User: Which surface of the killer suppression protein HigA from Shewanella does this antibody Fv cover?

The target sequence: MEISFSSKELRVICEQQCEADRQLGESVARVLRARLTDLFAVERYDDMPLGNVRIAFIDSEECITIDIKDGVVMCLISGHMNTPRTLAKTIDWAKVSRLKLVYIGTNL

The starting Fv: VH: QVQLQESGAEVMKPGASVKISCKATGYNFILHFIEWVKQRPGHGLEWIGEINPLFNSTYYNEKFKGKATFTADTSSNTAYMQLSSLTSEDSAVYYCARGPFYFDYWGQGTTLTVSS VL: DIELTQSPATLSVTPGDSVSLSCRASQSVNNELHWYQQKSHESPRLLIKYATRLHSGIPSRFSGSGSGTDFTLSINSVETEDFGMYFCQQSYSDTLTFGGGTKLEIK

In silico complex, binder last:
Amino acid sequence: MEISFSSKELRVICEQQCEADRQLGESVARVLRARLTDLFAVERYDDMPLGNVRIAFIDSEECITIDIKDGVVMCLISGHMNTPRTLAKTIDWAKVSRLKLVYIGTNL
Amino acid sequence: QVQLQESGAEVMKPGASVKISCKATGYNFILHFIEWVKQRPGHGLEWIGEINPLFNSTYYNEKFKGKATFTADTSSNTAYMQLSSLTSEDSAVYYCARGPFYFDYWGQGTTLTVSS
Amino acid sequence: DIELTQSPATLSVTPGDSVSLSCRASQSVNNELHWYQQKSHESPRLLIKYATRLHSGIPSRFSGSGSGTDFTLSINSVETEDFGMYFCQQSYSDTLTFGGGTKLEIK
Repeated sequence: MEISFSSKELRVICEQQCEADRQLGESVARVLRARLTDLFAVERYDDMPLGNVRIAFIDSEECITIDIKDGVVMCLISGHMNTPRTLAKTIDWAKVSRLKLVYIGTNL
Repeated sequence: QVQLQESGAEVMKPGASVKISCKATGYNFILHFIEWVKQRPGHGLEWIGEINPLFNSTYYNEKFKGKATFTADTSSNTAYMQLSSLTSEDSAVYYCARGPFYFDYWGQGTTLTVSS
Repeated sequence: DIELTQSPATLSVTPGDSVSLSCRASQSVNNELHWYQQKSHESPRLLIKYATRLHSGIPSRFSGSGSGTDFTLSINSVETEDFGMYFCQQSYSDTLTFGGGTKLEIK
């Protein structure tokens, strides 16, 4: 899948080992990179092999929540300009190929 | 066909350095980790550590920090492990393998002999 | 580090026998326990991932069970190609570790 970032801070955490290790610790940061690598490799979010991947609602927005380690999670929303939707007007996640990372943390 | 092709056997003197290569074919190189494993008779298998070519990030078993250094060249789909300050304890077969967590494809192994 | 203790060290069997190999962890690894086969002069080959999941292309006579600290690899009706070394490996901790191995040999 294609992954974008909602902030410069999130991009730096995902792209720079030194900064991720400093903010999350080496152990959590290593698993974050494994989850991101899996996300880049899969065609659909439900093809993720690990992370207890689930759909949740945050501030009335559907998001994908993925477990990392030690209670740390990552949350992603649709990265599409025109998000695919079902007849019930929920997100058609089977047709989503682009995600935006909006959160990494423990406060969910 | 996923394949990991390692460089050939090496005979080295104590105190030297060696660089073992692992060329990946048949998959997208940056979408999997490369793991490094040491095997000696009587000592079994030891995990040395890993590199994630996507992020150019490394993680080492504490026992091998300062001994092993990992790099990756995404233009040639090749991972490298350098072993420094060689001793007879470094004589082993070294594998690269595709990770993370479990190792689904393995190189053929590189035999390193360190002798005076 | 999490120590993995494999038993028995050597298991001598006749083709057609069914066998079980044990791997015991020094602390819980949940389901993050994987099994490999290594034949003489060959690289390891992944058999089972996450305690129970048969890897693609592995014959169904291989199976895995267990969780936490106590894990078993089972081979139903051993074939001549199955003789060799078997290793367990955990990925629960930050430092990945292997068991000492079990040699499966012909009686």

Expert: It covers a mostly helical face, running from C14 and Q17 past R30 and R33 to T37 and F40, along with the loop residue L50 and the strand residue K69. Target residues have no prefix, while H: and L: mark the antibody's heavy and light chains, each numbered sequentially. All structures and outcomes here come from a prediction model, so real binding may differ.

User: What does the swap H:S57T in CDR-H2 do?

Expert: The mutant badly underperforms the starting design in silico. H:S57 rests against Q17 and R33 and hydrogen bonds to R33, but with threonine the model finds no reliable placement for the antibody. Threonine keeps the hydroxyl, so its extra methyl group may crowd a tight spot.

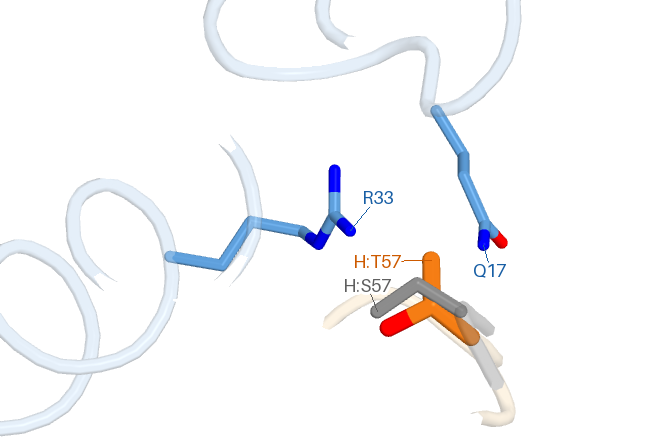
H:S57T beside Q17 and R33, with the old side chain gray, the new one orange and target residues blue. Throughout, dashed lines are the polar contacts of just the one model drawn; the text counts only contacts that most of the models share.

User: And H:L54I, in the same loop?

Expert: It is far inferior by the score. The leucine lies against T37 and F40, whereas the isoleucine mutant has no dependable binding mode. The two are equal in size, which suggests that branching next to the backbone is the trouble.

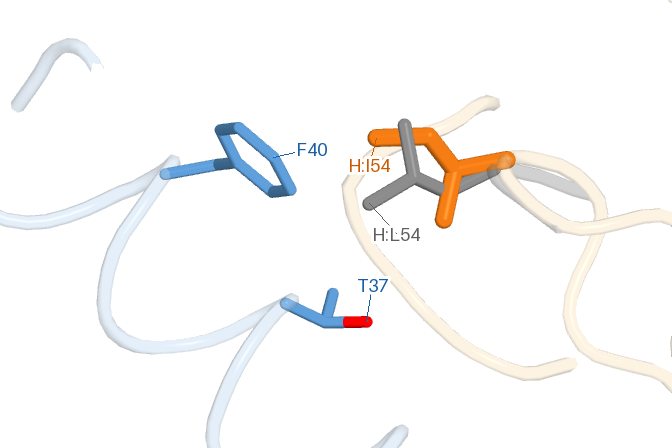
H:L54I with T37 and F40.

User: What about H:E50D together with H:S57N?

Expert: This pair also underperforms heavily in silico. In the parent sequence, meaning the best design so far, H:E50 forms a salt bridge with R30. Aspartate may fall short of it, and asparagine may be too bulky between Q17 and R33. The predicted complex is too uncertain to separate these possibilities.

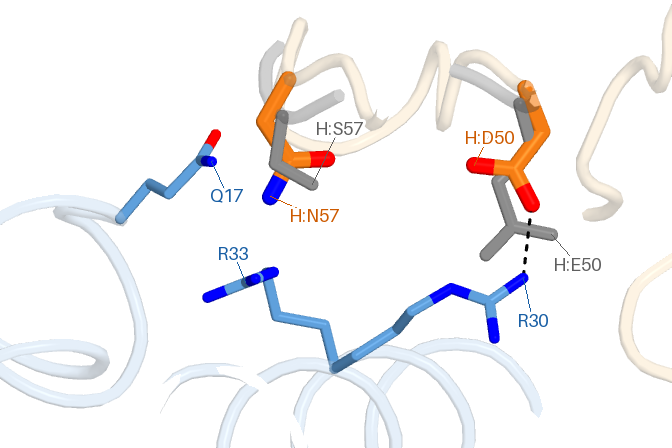
H:S57N and H:E50D with Q17, R30 and R33.

User: Suppose H:S57N comes with H:L31I in CDR-H1?

Expert: The result is again far inferior by the score, and the model cannot settle on a complex. H:L31 normally meets F40 and A41. Suspicion falls on the asparagine shared with the previous mutant, though it never appears alone.

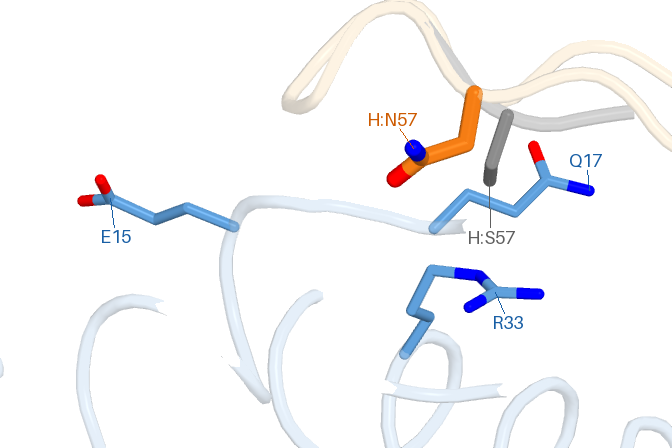
H:S57N near E15, Q17 and R33.

User: How does H:S57T fare alongside H:T58G?

Expert: It underperforms by a wide margin in silico, with no trustworthy docked structure. H:T58 hydrogen bonds to Q17 through its backbone, which glycine could in principle still do. Any added flexibility fails to rescue H:S57T, which is damaging by itself.

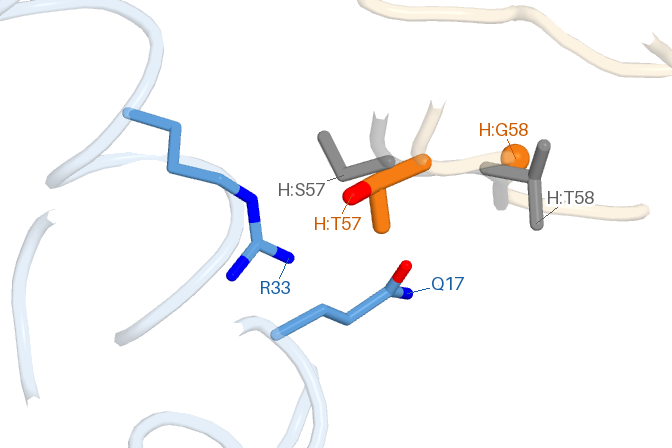
H:S57T and H:T58G, laid onto the parent's pose, with Q17 and R33.

User: What happens with H:N52L and H:N56D in CDR-H2?

Expert: This mutant outperforms the parent sequence in silico, and both swaps carry forward. H:L52 gives up asparagine's hydrogen bond to T37 and instead nestles against R33 and T37, while H:56 only grazes Q17 before and after. Nearby, H:L31 loses A41, H:L54 loses T37 and H:F55 loses C14. Leucine plausibly suits the carbon-rich parts of arginine and threonine, but neither swap is isolated.

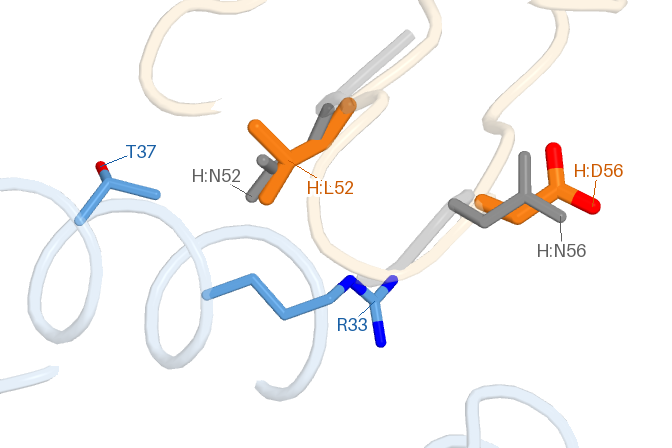
H:N52L and H:N56D with R33 and T37.

User: What does H:L54Y do on that background?

Expert: It is level with the parent sequence by the score and is not kept. Tyrosine reaches T37 as well as F40, and H:L31 and H:F55 gain contacts, but H:S57 loses its hydrogen bond to R33. These effects may cancel. Tolerance of a large ring fits the idea that isoleucine's problem is shape.

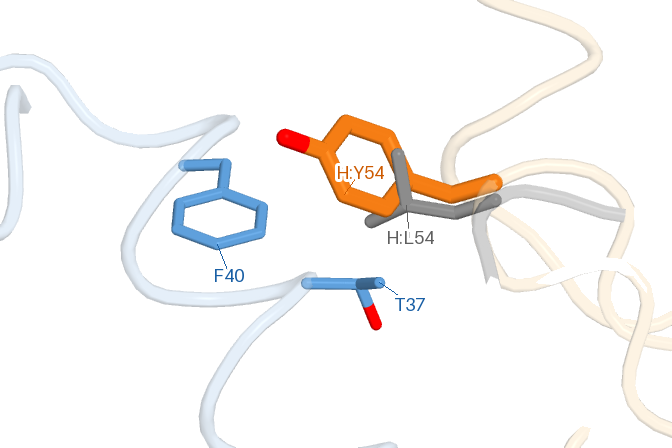
H:L54Y with T37 and F40.

User: And H:E50T with H:T58L?

Expert: The mutant underperforms in silico. Threonine scarcely reaches R30, so the salt bridge disappears, while H:L58 keeps the backbone bond to Q17. Despite some new contacts elsewhere, H:S57 slips off Q17, H:Y59 off E26 and H:F101 off L50. The lost charge pair is a likely cause, although the leucine may contribute.

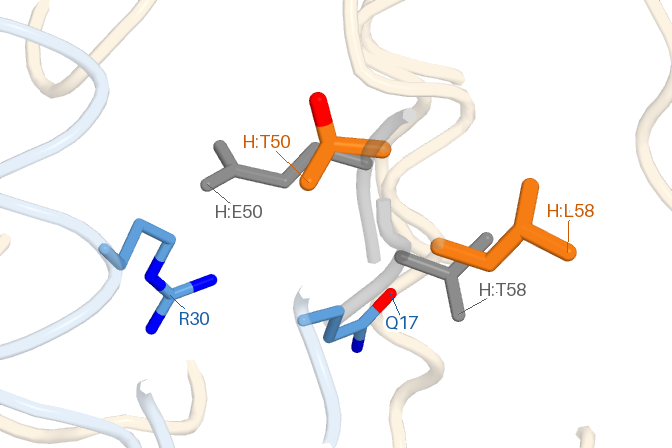
H:T58L and H:E50T with Q17 and R30.

User: How about H:L31Q with L:Y50L in CDR-L2?

Expert: That combination is superior by the score and becomes the parent sequence. Glutamine leans on F40 just as leucine does. L:L50 keeps tyrosine's contact with the target's L50 and adds P49, a reasonable match between nonpolar side chains. H:F33 also gains T37, H:F55 regains C14 and H:P100 meets A34, suggesting a closer overall fit. This mutant alone cannot divide the credit.

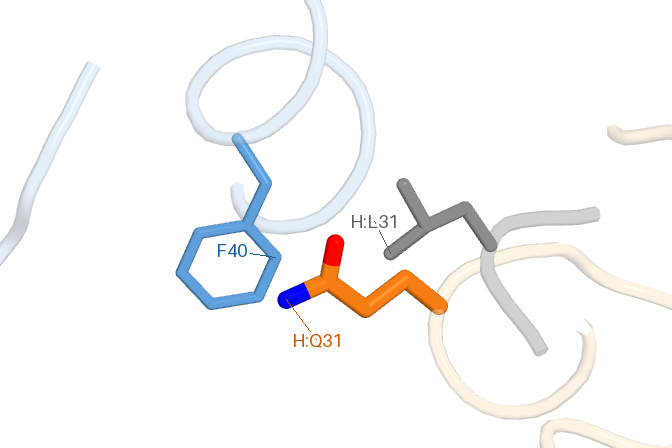
H:L31Q with F40.

User: What comes of H:S57I with H:Y102I in CDR-H3?

Expert: It severely underperforms in silico and yields no credible complex. H:Y102 only brushes P49, whereas isoleucine at H:57 removes the hydroxyl that bonds to R33 and adds bulk. That fits the earlier H:57 mutants, though a structural role for the tyrosine remains possible.

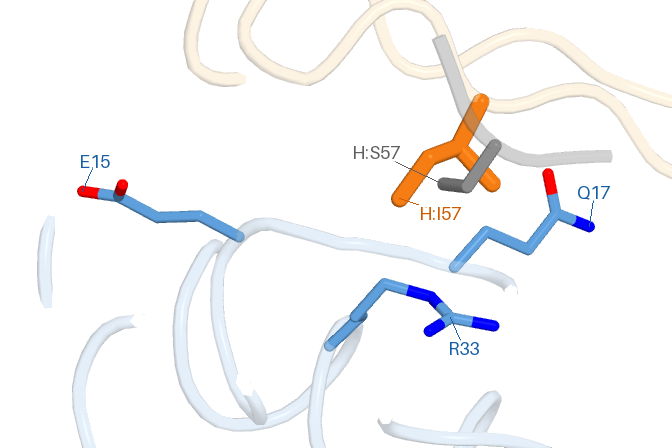
H:S57I near E15, Q17 and R33.

User: And H:T58H with L:E32D in CDR-L1?

Expert: By the score, this one is greatly inferior. Histidine preserves the backbone bond to Q17, but the shorter aspartate loses glutamate's hold on the target's L50. New hydrogen bonds appear from H:Y59 to R33 and through a backbone link between L:D94 and R30, so the contacts do not readily explain such a large drop.

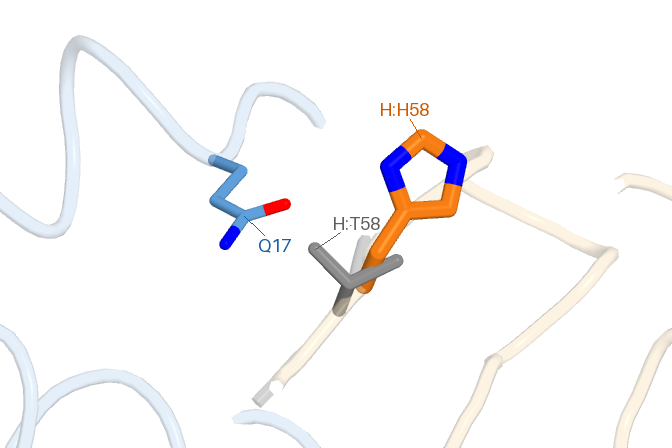
H:T58H with Q17.

User: What about L:R53I in CDR-L2 with L:L96E in CDR-L3?

Expert: The mutant ties with the parent sequence in silico, so neither swap stays. L:I53 loses arginine's faint contact with P49. L:E96 turns a glancing contact with R30 into a salt bridge, and H:W47 also meets R30. Since H:E50 already pairs with that arginine, another acid may add little.

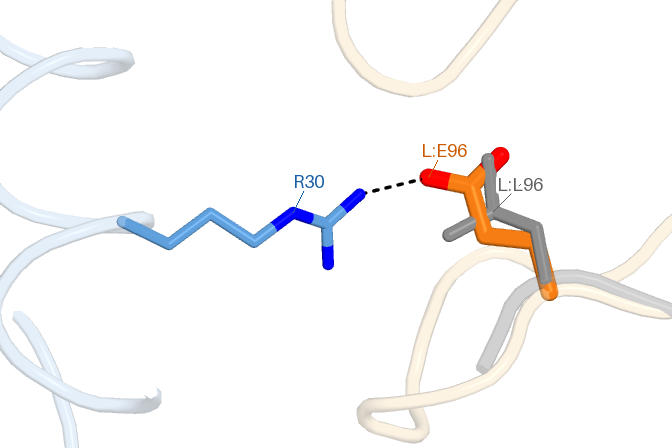
L:L96E with R30.

User: How does H:F101R in CDR-H3 fare?

Expert: It outperforms the parent sequence in silico and is carried forward. Phenylalanine sits against A34 and L50. Arginine gives up A34, keeps L50 and forms a salt bridge with D38. It also comes near the positive R35, but the new charge pair appears to outweigh that repulsion.

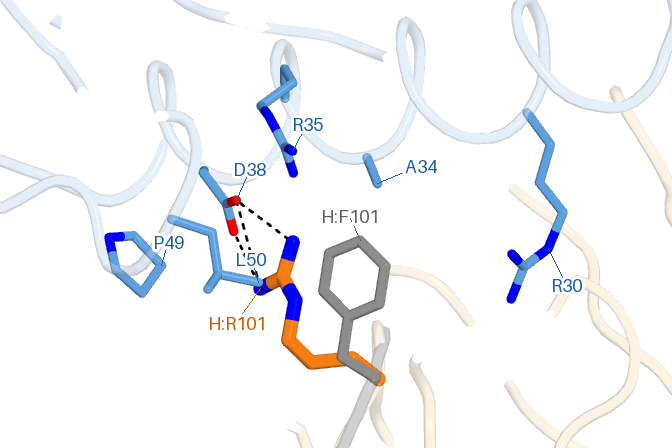
H:F101R with R30, A34, R35, D38, P49 and L50.

User: What if H:S57T is combined with the reversion H:R101F?

Expert: The score rates it far inferior, and the model no longer places the antibody with any certainty. Phenylalanine cannot make the salt bridge to D38, and threonine brings back a swap that is harmful alone, so both may contribute.

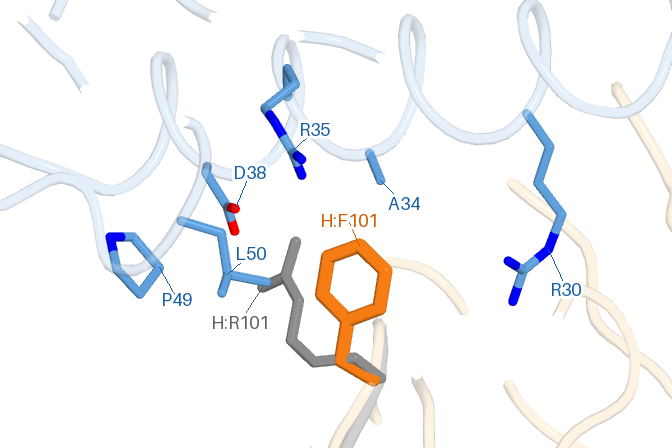
H:R101F with R30, A34, R35, D38, P49 and L50.

User: And H:R101F with H:Q31L?

Expert: In silico it underperforms sharply. H:L31 still touches F40, and H:F101 returns to A34 and L50, with H:E50 lying closer along R30. The clearest loss is the salt bridge to D38.

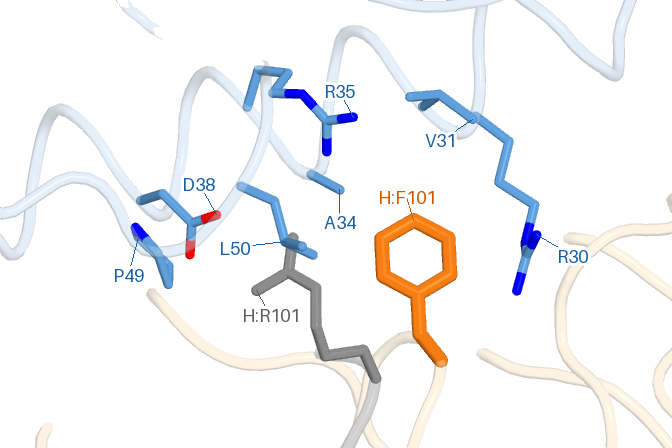
H:R101F with R30, V31, A34, R35, D38, P49 and L50.

User: What does H:Q31L do alone?

Expert: It is about equal by the score, so the parent sequence keeps glutamine. Either side chain rests on F40. This points to H:R101F as the main cause of the previous drop, and hints that L:Y50L matters more than H:L31Q in their joint gain.

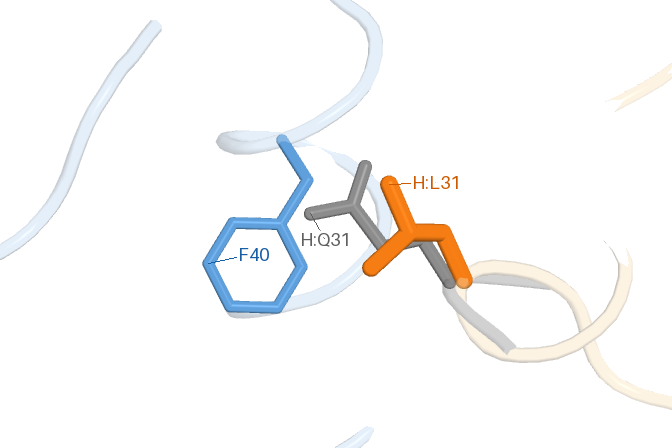
H:Q31L with F40.

User: Which design is best overall?

Expert: The one carrying H:L31Q, H:N52L, H:N56D, H:F101R and L:Y50L. It far outperforms the starting design in silico, and its interface is confidently predicted.

Its sequence: VH: QVQLQESGAEVMKPGASVKISCKATGYNFIQHFIEWVKQRPGHGLEWIGEILPLFDSTYYNEKFKGKATFTADTSSNTAYMQLSSLTSEDSAVYYCARGPRYFDYWGQGTTLTVSS VL: DIELTQSPATLSVTPGDSVSLSCRASQSVNNELHWYQQKSHESPRLLIKLATRLHSGIPSRFSGSGSGTDFTLSINSVETEDFGMYFCQQSYSDTLTFGGGTKLEIK

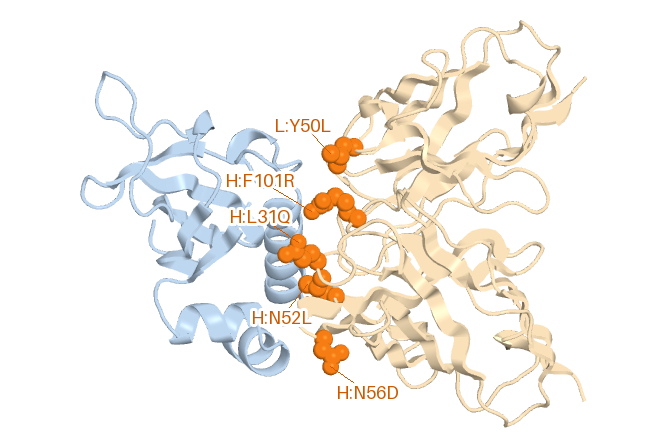
The whole final complex, with the target pale blue, the binder pale orange and side chains that differ from the start as orange spheres.

User: So what does this target want from a binder?

Expert: The predictions favor charge partners around a nonpolar center. That means arginine at H:101 for D38, the only gain traced to a single swap, and glutamate at H:50 for R30, with L:D94 pairing with K69 throughout the improved designs. They favor a small serine at H:57, bonded to R33, next to the H:T58 backbone bond with Q17.

Leucine at H:52 against R33 and T37, and at L:50 against P49 and L50, belongs to the favored set, though each arrives with another swap. H:F33, H:F55 and H:Y59 supply aromatic cover for the helices, but their alternatives are unexplored. Near F40 there is latitude, with leucine or glutamine at H:31 and leucine or tyrosine at H:54.

The predictions argue against enlarging H:57, placing isoleucine at H:54 or giving up the arginine at H:101. Less directly, they disfavor shortening the glutamates at H:50 and L:32 or putting bulkier residues at H:58, and they show no clear reward for an extra acid beside R30.